# A helical minibinder against a Rudanella DUF4249 family protein

The target, a DUF4249 family protein from Rudanella or possibly one domain of it: MRKTFFALLLLLTGCDRLENFLAESKHDTIEVRIENQTGGPLTDVRVYTVQSVKVGTAYQPTRTDSVRFGDILPLTTQTGVFSEKNLRSSDGDMEIIATGSTGKRYRQRFGYFTNGHFLTATMQVQVQKDTIRFK

The starting design, a 76-residue minibinder: MSELEAFVEEFRRWLRENAGGDKESFVAYLRSLHDRVGLEEFESVFRQFLREEGITDPERADRMVRYLAQQAEADQ

Predicted structure:
């Protein structure tokens, strides 16, 4: 059996090609930058990595790491860093949680990483009054 | 061929034609598709594509579709 055939078959899968477009290179860390555009302070801002982890006989989405950004003043940005050293070897994404000045809860899943490796070096998060936008 | 199937085939053709492309060109394609069909149809296209590729884990599919939509919706 030819090794070249197996390599070509893996490279030709549509899912692998989609993932390759999403990743320009693999990164040891990701810098998350959170800009407060809500018009008031954000409090208790946190970001988690969320990964599929085997619990008993099933895989469960599990918060595998966290970074606390604290309070973010209006029109300011806070920065936090995640390391792949704290990740499991599975696919995952991130989850931002924050509380706005009116008591509004902001909660959103974002980003994407595969096999415990970040696909980009930075992620911009803009928390707006009625939505959260990502770059 | 259904409209959904036609858009999935359009994406597969884009992938074939852009094998040497980069993230910027992919995001531009995502934005173009999103603008043409709207968010609901956009998500359906990629969810169907992932099903055809054998992605049966709903958590993984949800992550990927959400991330693609977020890339397409940035700064519009």
């Amino acid at each position: 059996m030819r090794k070249t055939f197996f390599a070509l078959l893996l490279l030709l899968t549509g899912c692998d090609r989609l993932e390759n477009f999403l990743a320009e290179s693999k990164h040891d860390t990701i810098e998350v930058r959170i800009e407060n555009q809500t018009g008031g302070p954000l409090t208790d801002v946190r970001v988690y990595t969320v990964q599929s982890v085997k619990v008993g006989t099933a895989y469960q989405p599990t918060r595998t790491d966290s970074v606390r950004f604290g309070d973010i003043l209006p029109l300011t940005t806070q920065t936090g860093v995640f390391s792949e050293k704290n990740l499991r070897s599975s696919d995952g994404d991130m989850e931002i949680i924050a509380t706005g000045s009116t008591g509004k809860r902001y909660r959103q899943r974002f980003g994407y990483f595969t096999n415990g490796h970040f696909l980009t070096a930075t992620m911009q998060v803009q928390v707006q009054k009625d939505t959260i936008r990502f770059k | 061929m259904s409209e959904l199937e036609a858009f999935v085939e359009e994406f597969r053709r884009w992938l074939r034609e852009n094998a040497g492309g980069d993230k910027e060109s992919f995001v531009a394609y995502l934005r173009s598709l999103h603008d043409r069909v709207g968010l609901e149809e956009f998500e359906s296209v990629f969810r169907q594509f992932l099903r055809e590729e054998g992605i049966t884990d709903p958590e993984r599919a949800d992550r990927m579709v959400r991330y693609l939509a977020q890339q397409a919706e940035a700064d519009q």

The site combined a largely hydrophobic helical stretch of the target (G14, C15, L18, F21, L22) with strands and loops bearing D91, D93, R109, F110 and Y112. Binder helices 1 to 3 met the helical stretch, while helix 4 reached across both regions.

All structures were computed, and every statement about binding rests on a prediction of the interface rather than a measurement. Each mutant was made from the working design, the best so far, and compared with it. Substitutions always refer to the binder.

## Helix 4 and the contacts along the target helix

With Q70->V/E73->L, predicted affinity fell sharply, and the complex could not be modelled reliably. Q70 had hydrogen-bonded to the backbone of target R109 and lain against F110 and F134, whereas E73 had no steady partner. Valine's side chain cannot hydrogen-bond, which may explain the loss.

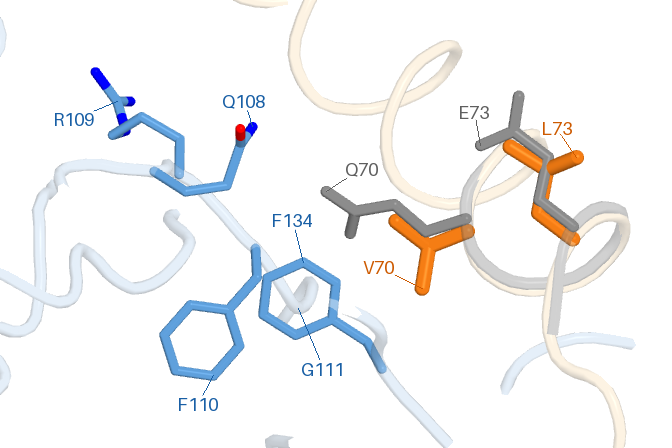
Q70->V/E73->L overlaid on the earlier pose near target R109, F110 and F134, with old side chains gray, new ones orange and target residues blue. In every panel, a dashed line is a polar contact in that particular model; the text counts only contacts that most of the models share.

D22->T/Y67->H left the modelled interaction about level, so the working design stayed. Binder position 22 only grazed target F21, before and after. Histidine kept tyrosine's packing against target L22, G111 and Y112, suggesting that another flat ring could serve there.

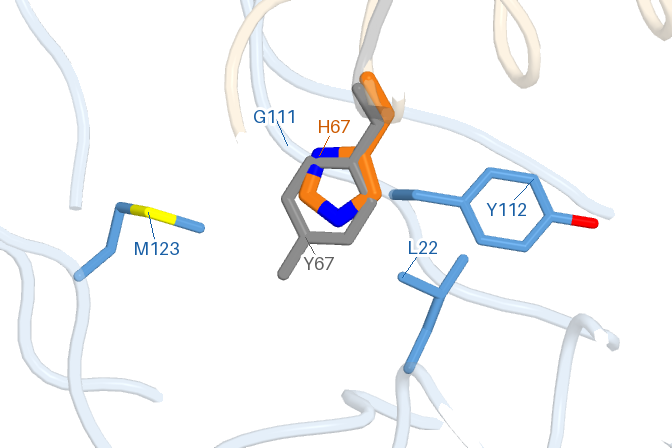
Y67->H beside target L22, G111 and Y112.

R60->H/Y67->M came out behind in the prediction, with no dependable pose. R60 had formed salt bridges with target E19 and D91, which a shorter, mostly neutral histidine would struggle to keep. Methionine also removed the ring at 67, so either substitution could have been responsible.

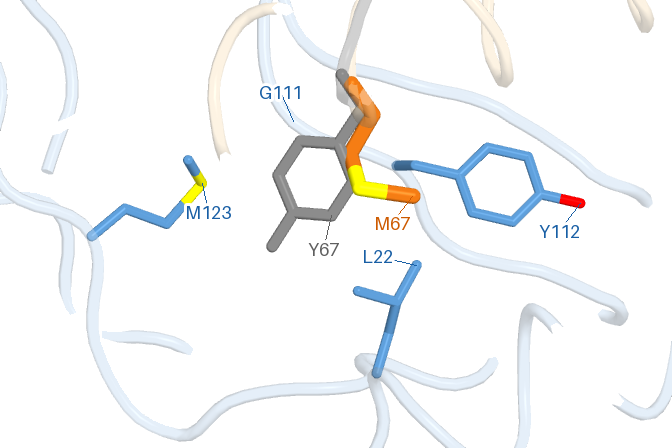
Y67->M beside target L22, G111 and Y112.

R16->S was predicted to be harmless but brought no gain, and was not kept. The helix 1 arginine had only brushed target R17, and serine found no steady contact, so there seemed little to lose.

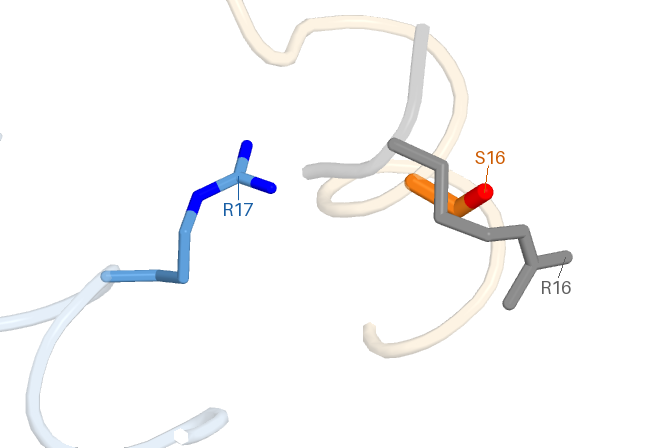
R16->S near target R17.

For E53->Y/Y67->M, the modelled interaction got much weaker and the placement became uncertain. E53, on helix 3, had hydrogen-bonded to the backbone of target G14 and C15. A carboxylate suits exposed backbone amides, and bulky tyrosine would mimic it poorly, although the ring at 67 was lost too.

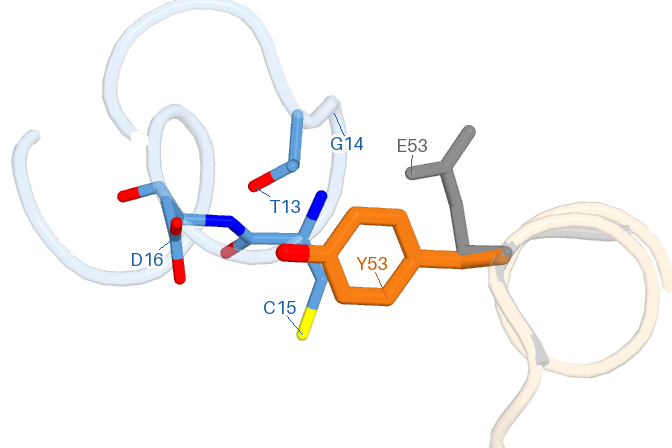
E53->Y overlaid on the earlier pose at target T13, G14 and C15.

E53->R/E59->R was predicted to impair binding severely, leaving no trustworthy pose. Besides disrupting the backbone partnership at 53, it replaced the glutamate that paired with target R109 and touched P61. An arginine there would probably repel R109, but the charge reversals were not tested separately.

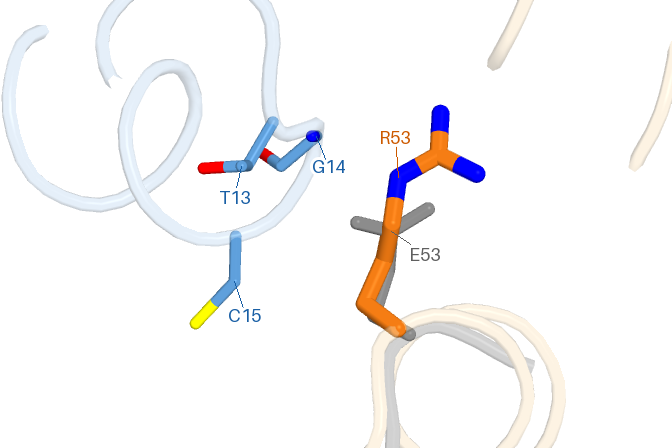
E53->R overlaid on the earlier pose at target T13, G14 and C15.

## Around target D93 and the flanking surfaces

R63->L alone made predicted affinity plunge, and the binder had no reliable placement. R63 had formed a salt bridge with target D93 and packed against G92 and Y112, despite the like charge of R109 nearby. Leucine could supply hydrophobic surface, but neither the reach nor the charge that this spot apparently needed.

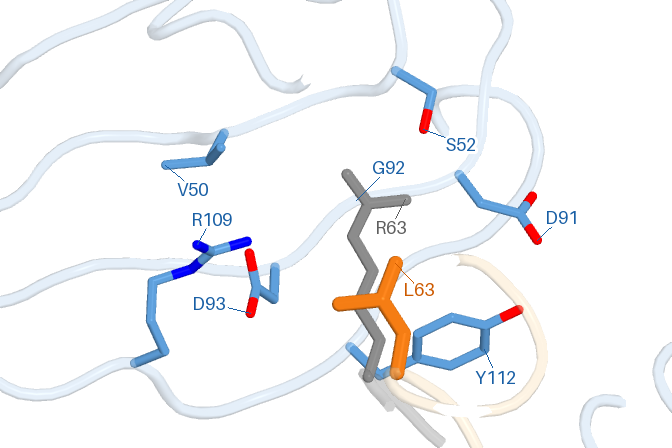
R63->L among target G92, D93, R109 and Y112.

R63->E/D75->Q also came out far behind in the prediction, without a settled pose. D75 had scarcely reached target K135. The likelier cause was glutamate at 63, which might have complemented target R109 but would have faced the negative charges of D91 and D93.

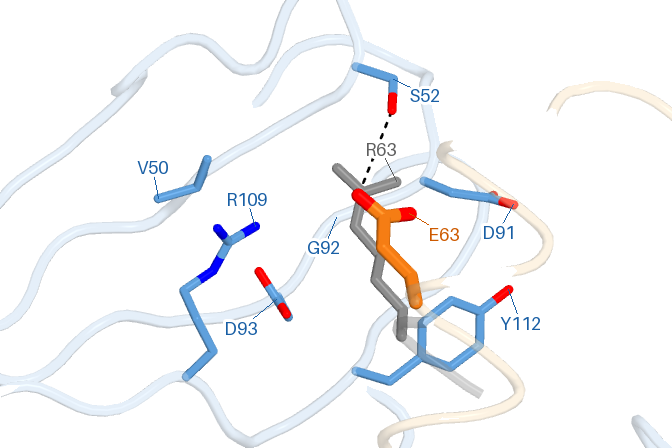
R63->E near target D91, D93 and R109.

The modelled interaction weakened greatly with F26->H/R66->H, and no convincing complex emerged. F26, on helix 2, had nestled against target L18, F21 and L22, a greasy patch ill suited to a polar ring. R66 had paired with target D93 and lain along R109. Either loss could have mattered.

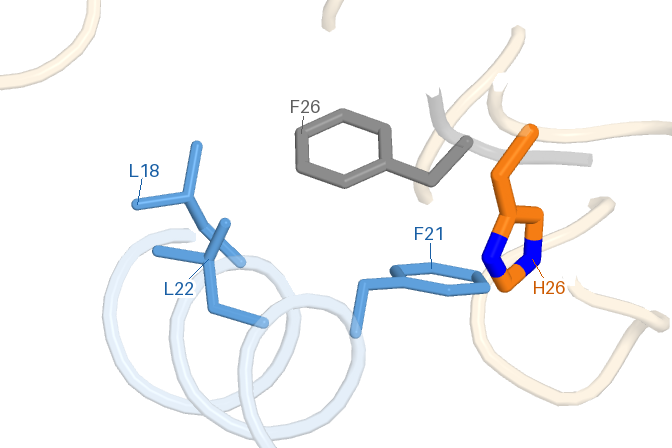
F26->H overlaid on the earlier pose against target L18, F21 and L22.

D22->N/R63->E was predicted to be very harmful, and its pose was unreliable. Binder D22 had been marginal to the interface, just reaching target F21. A second large loss with glutamate at 63, beside a different companion substitution, pointed again to the broken pairing with target D93.

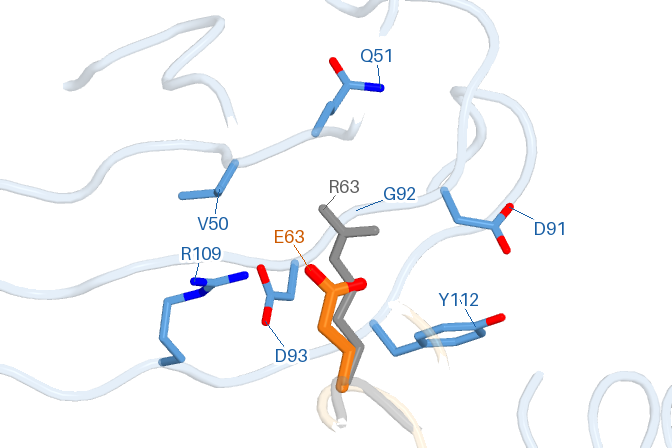
R63->E overlaid on the earlier pose near target D91, D93 and Y112.

Predicted affinity fell with Q70->V/E73->D, which also lacked a credible pose. This time the unengaged position 73 kept its charge, while valine again gave up the hydrogen bond to target R109's backbone. That made Q70 the stronger suspect, although its substitution was never tried alone.

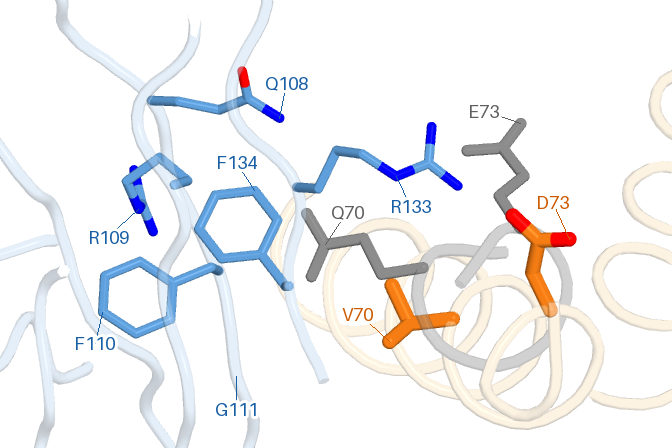
Q70->V/E73->D near target R109, F110 and F134.

R66->L by itself was predicted to impair binding badly, with the binder's position left in doubt. Leucine removed a positive charge close to target R109, but also the salt bridge to D93. The attraction seems to have outweighed the repulsion.

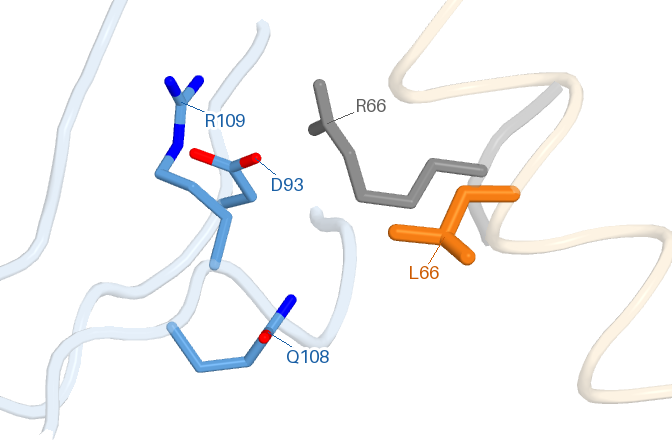
R66->L beside target D93, Q108 and R109.

## Target E19 and D91, and the binder's loops and helix 3

M64->R/Q71->L came out ahead in the prediction and became the working design. M64 had packed against target L18 and Y112. Arginine gave up L18 but stayed against Y112, hydrogen-bonded to it, and formed salt bridges with E19 and D91. Binder R60 lost its own bridges to those acids, and I55 loosened from target C15.

Binder L71 merely grazed target L22, where glutamine had made no steady contact. The richer polar network at 64 was therefore the more plausible source of the gain, though the pair was only tested together.

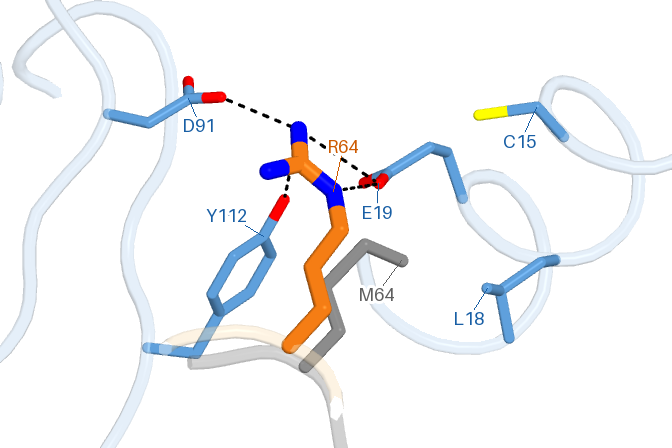
M64->R among target L18, E19, D91 and Y112.

With G21->A/I55->L, the modelled interaction got stronger, and both substitutions were carried forward. Alanine's methyl group turned a glancing contact with target F21 into packing, while position 55 still only brushed C15. Elsewhere, binder R60 regained its bridge to target D91, and R63 added a bridge to D91 and a hydrogen bond to the V50 backbone. A small shift in seating may have contributed.

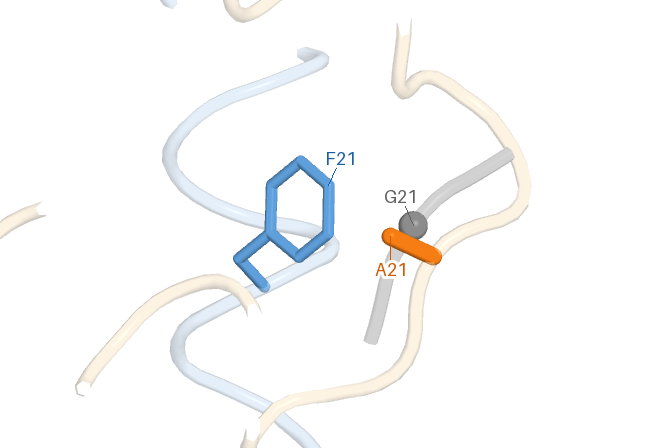
G21->A next to target F21.

F46->M was predicted to be helpful and joined the working design. Neither side chain at this helix 3 position steadily touched the target, so direct contacts did not explain the gain. Binder R16 now packed against target R17, and binder A19 against target L9, perhaps because the helices settled differently.

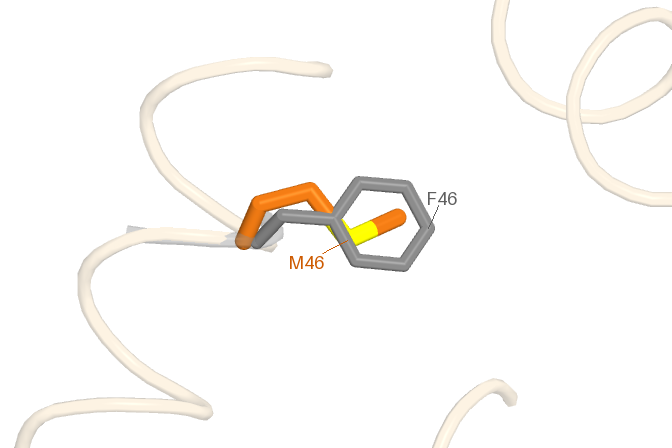
F46->M, with no target residue close enough to be drawn.

## The target's strand face and hydrophobic patch

D57->E/R63->I sent predicted affinity steeply down and yielded no reliable pose. D57 had rested against target Y59, and glutamate preserved its charge. R63 by then bridged target D91 and D93 and hydrogen-bonded to S52 and the backbone of V50 and G92. Isoleucine could make none of these bonds, echoing the leucine result.

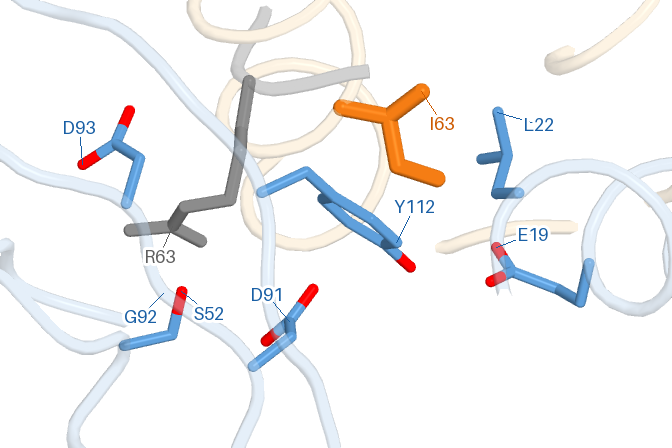
R63->I overlaid on the earlier pose near target S52, D91, D93 and Y112.

L15->K/Y67->L finished far behind in the prediction, with an uncertain placement. Binder L15 had packed against target R17, L18 and F21, so lysine brought a charge to hydrophobic surface beside another positive residue. Leucine also removed the ring lying against target L22, G111 and Y112. Their effects could not be separated.

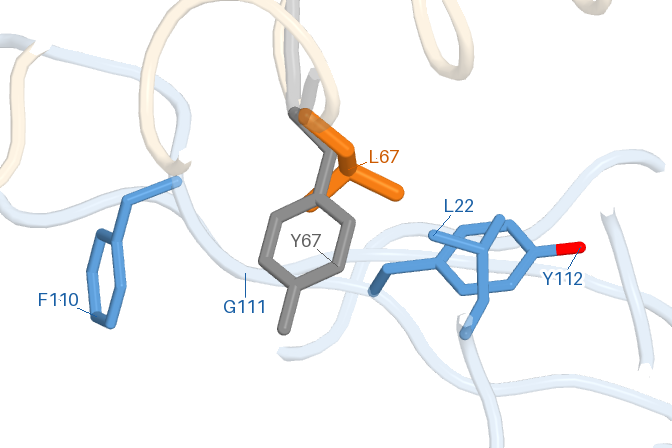
Y67->L overlaid on the earlier pose beside target L22, G111 and Y112.

## What this target wants from a binder

The best design carried G21->A/F46->M/I55->L/M64->R/Q71->L. It came out far ahead of the start in the prediction, with a confidently modelled interface.

Its sequence: MSELEAFVEEFRRWLRENAGADKESFVAYLRSLHDRVGLEEFESVMRQFLREEGLTDPERADRRVRYLAQLAEADQ

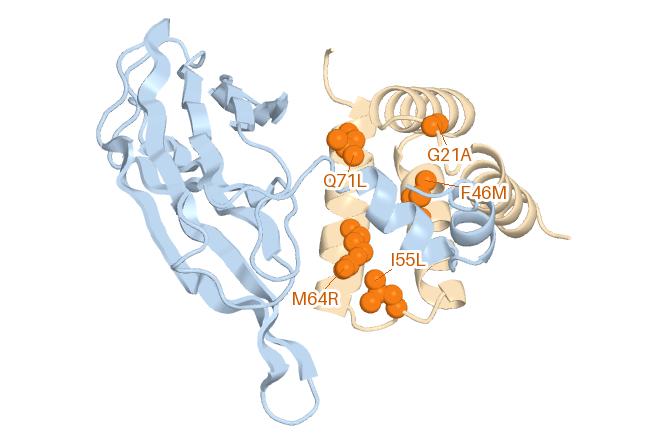
The whole final complex, with the target pale blue, the binder pale orange and side chains that differ from the start as orange spheres.

The predictions favor a helix 4 that presents long, positive side chains to target E19, D91 and D93. The clearest evidence was for binder R63 and R66, where leucine alone caused large losses. Arginines at 60 and 64 completed this network, though their support came from paired substitutions.

Paired substitutions also suggest keeping binder E53 against the target's G14 and C15 backbone, E59 opposite target R109, and Q70 at the R109 backbone. Against target L18 and F21, the models favor hydrophobic binder residues such as L15 and F26, with a small alanine at 21. A flat ring appears to suit position 67, where histidine was tolerated and every mutant with methionine or leucine fell behind. Methionine was favored at 46, away from the interface.

The predictions argue against aliphatic or acidic replacements for the arginines facing target D93 and, more tentatively, against charge reversal at 53 and 59 or polar groups on the hydrophobic patch.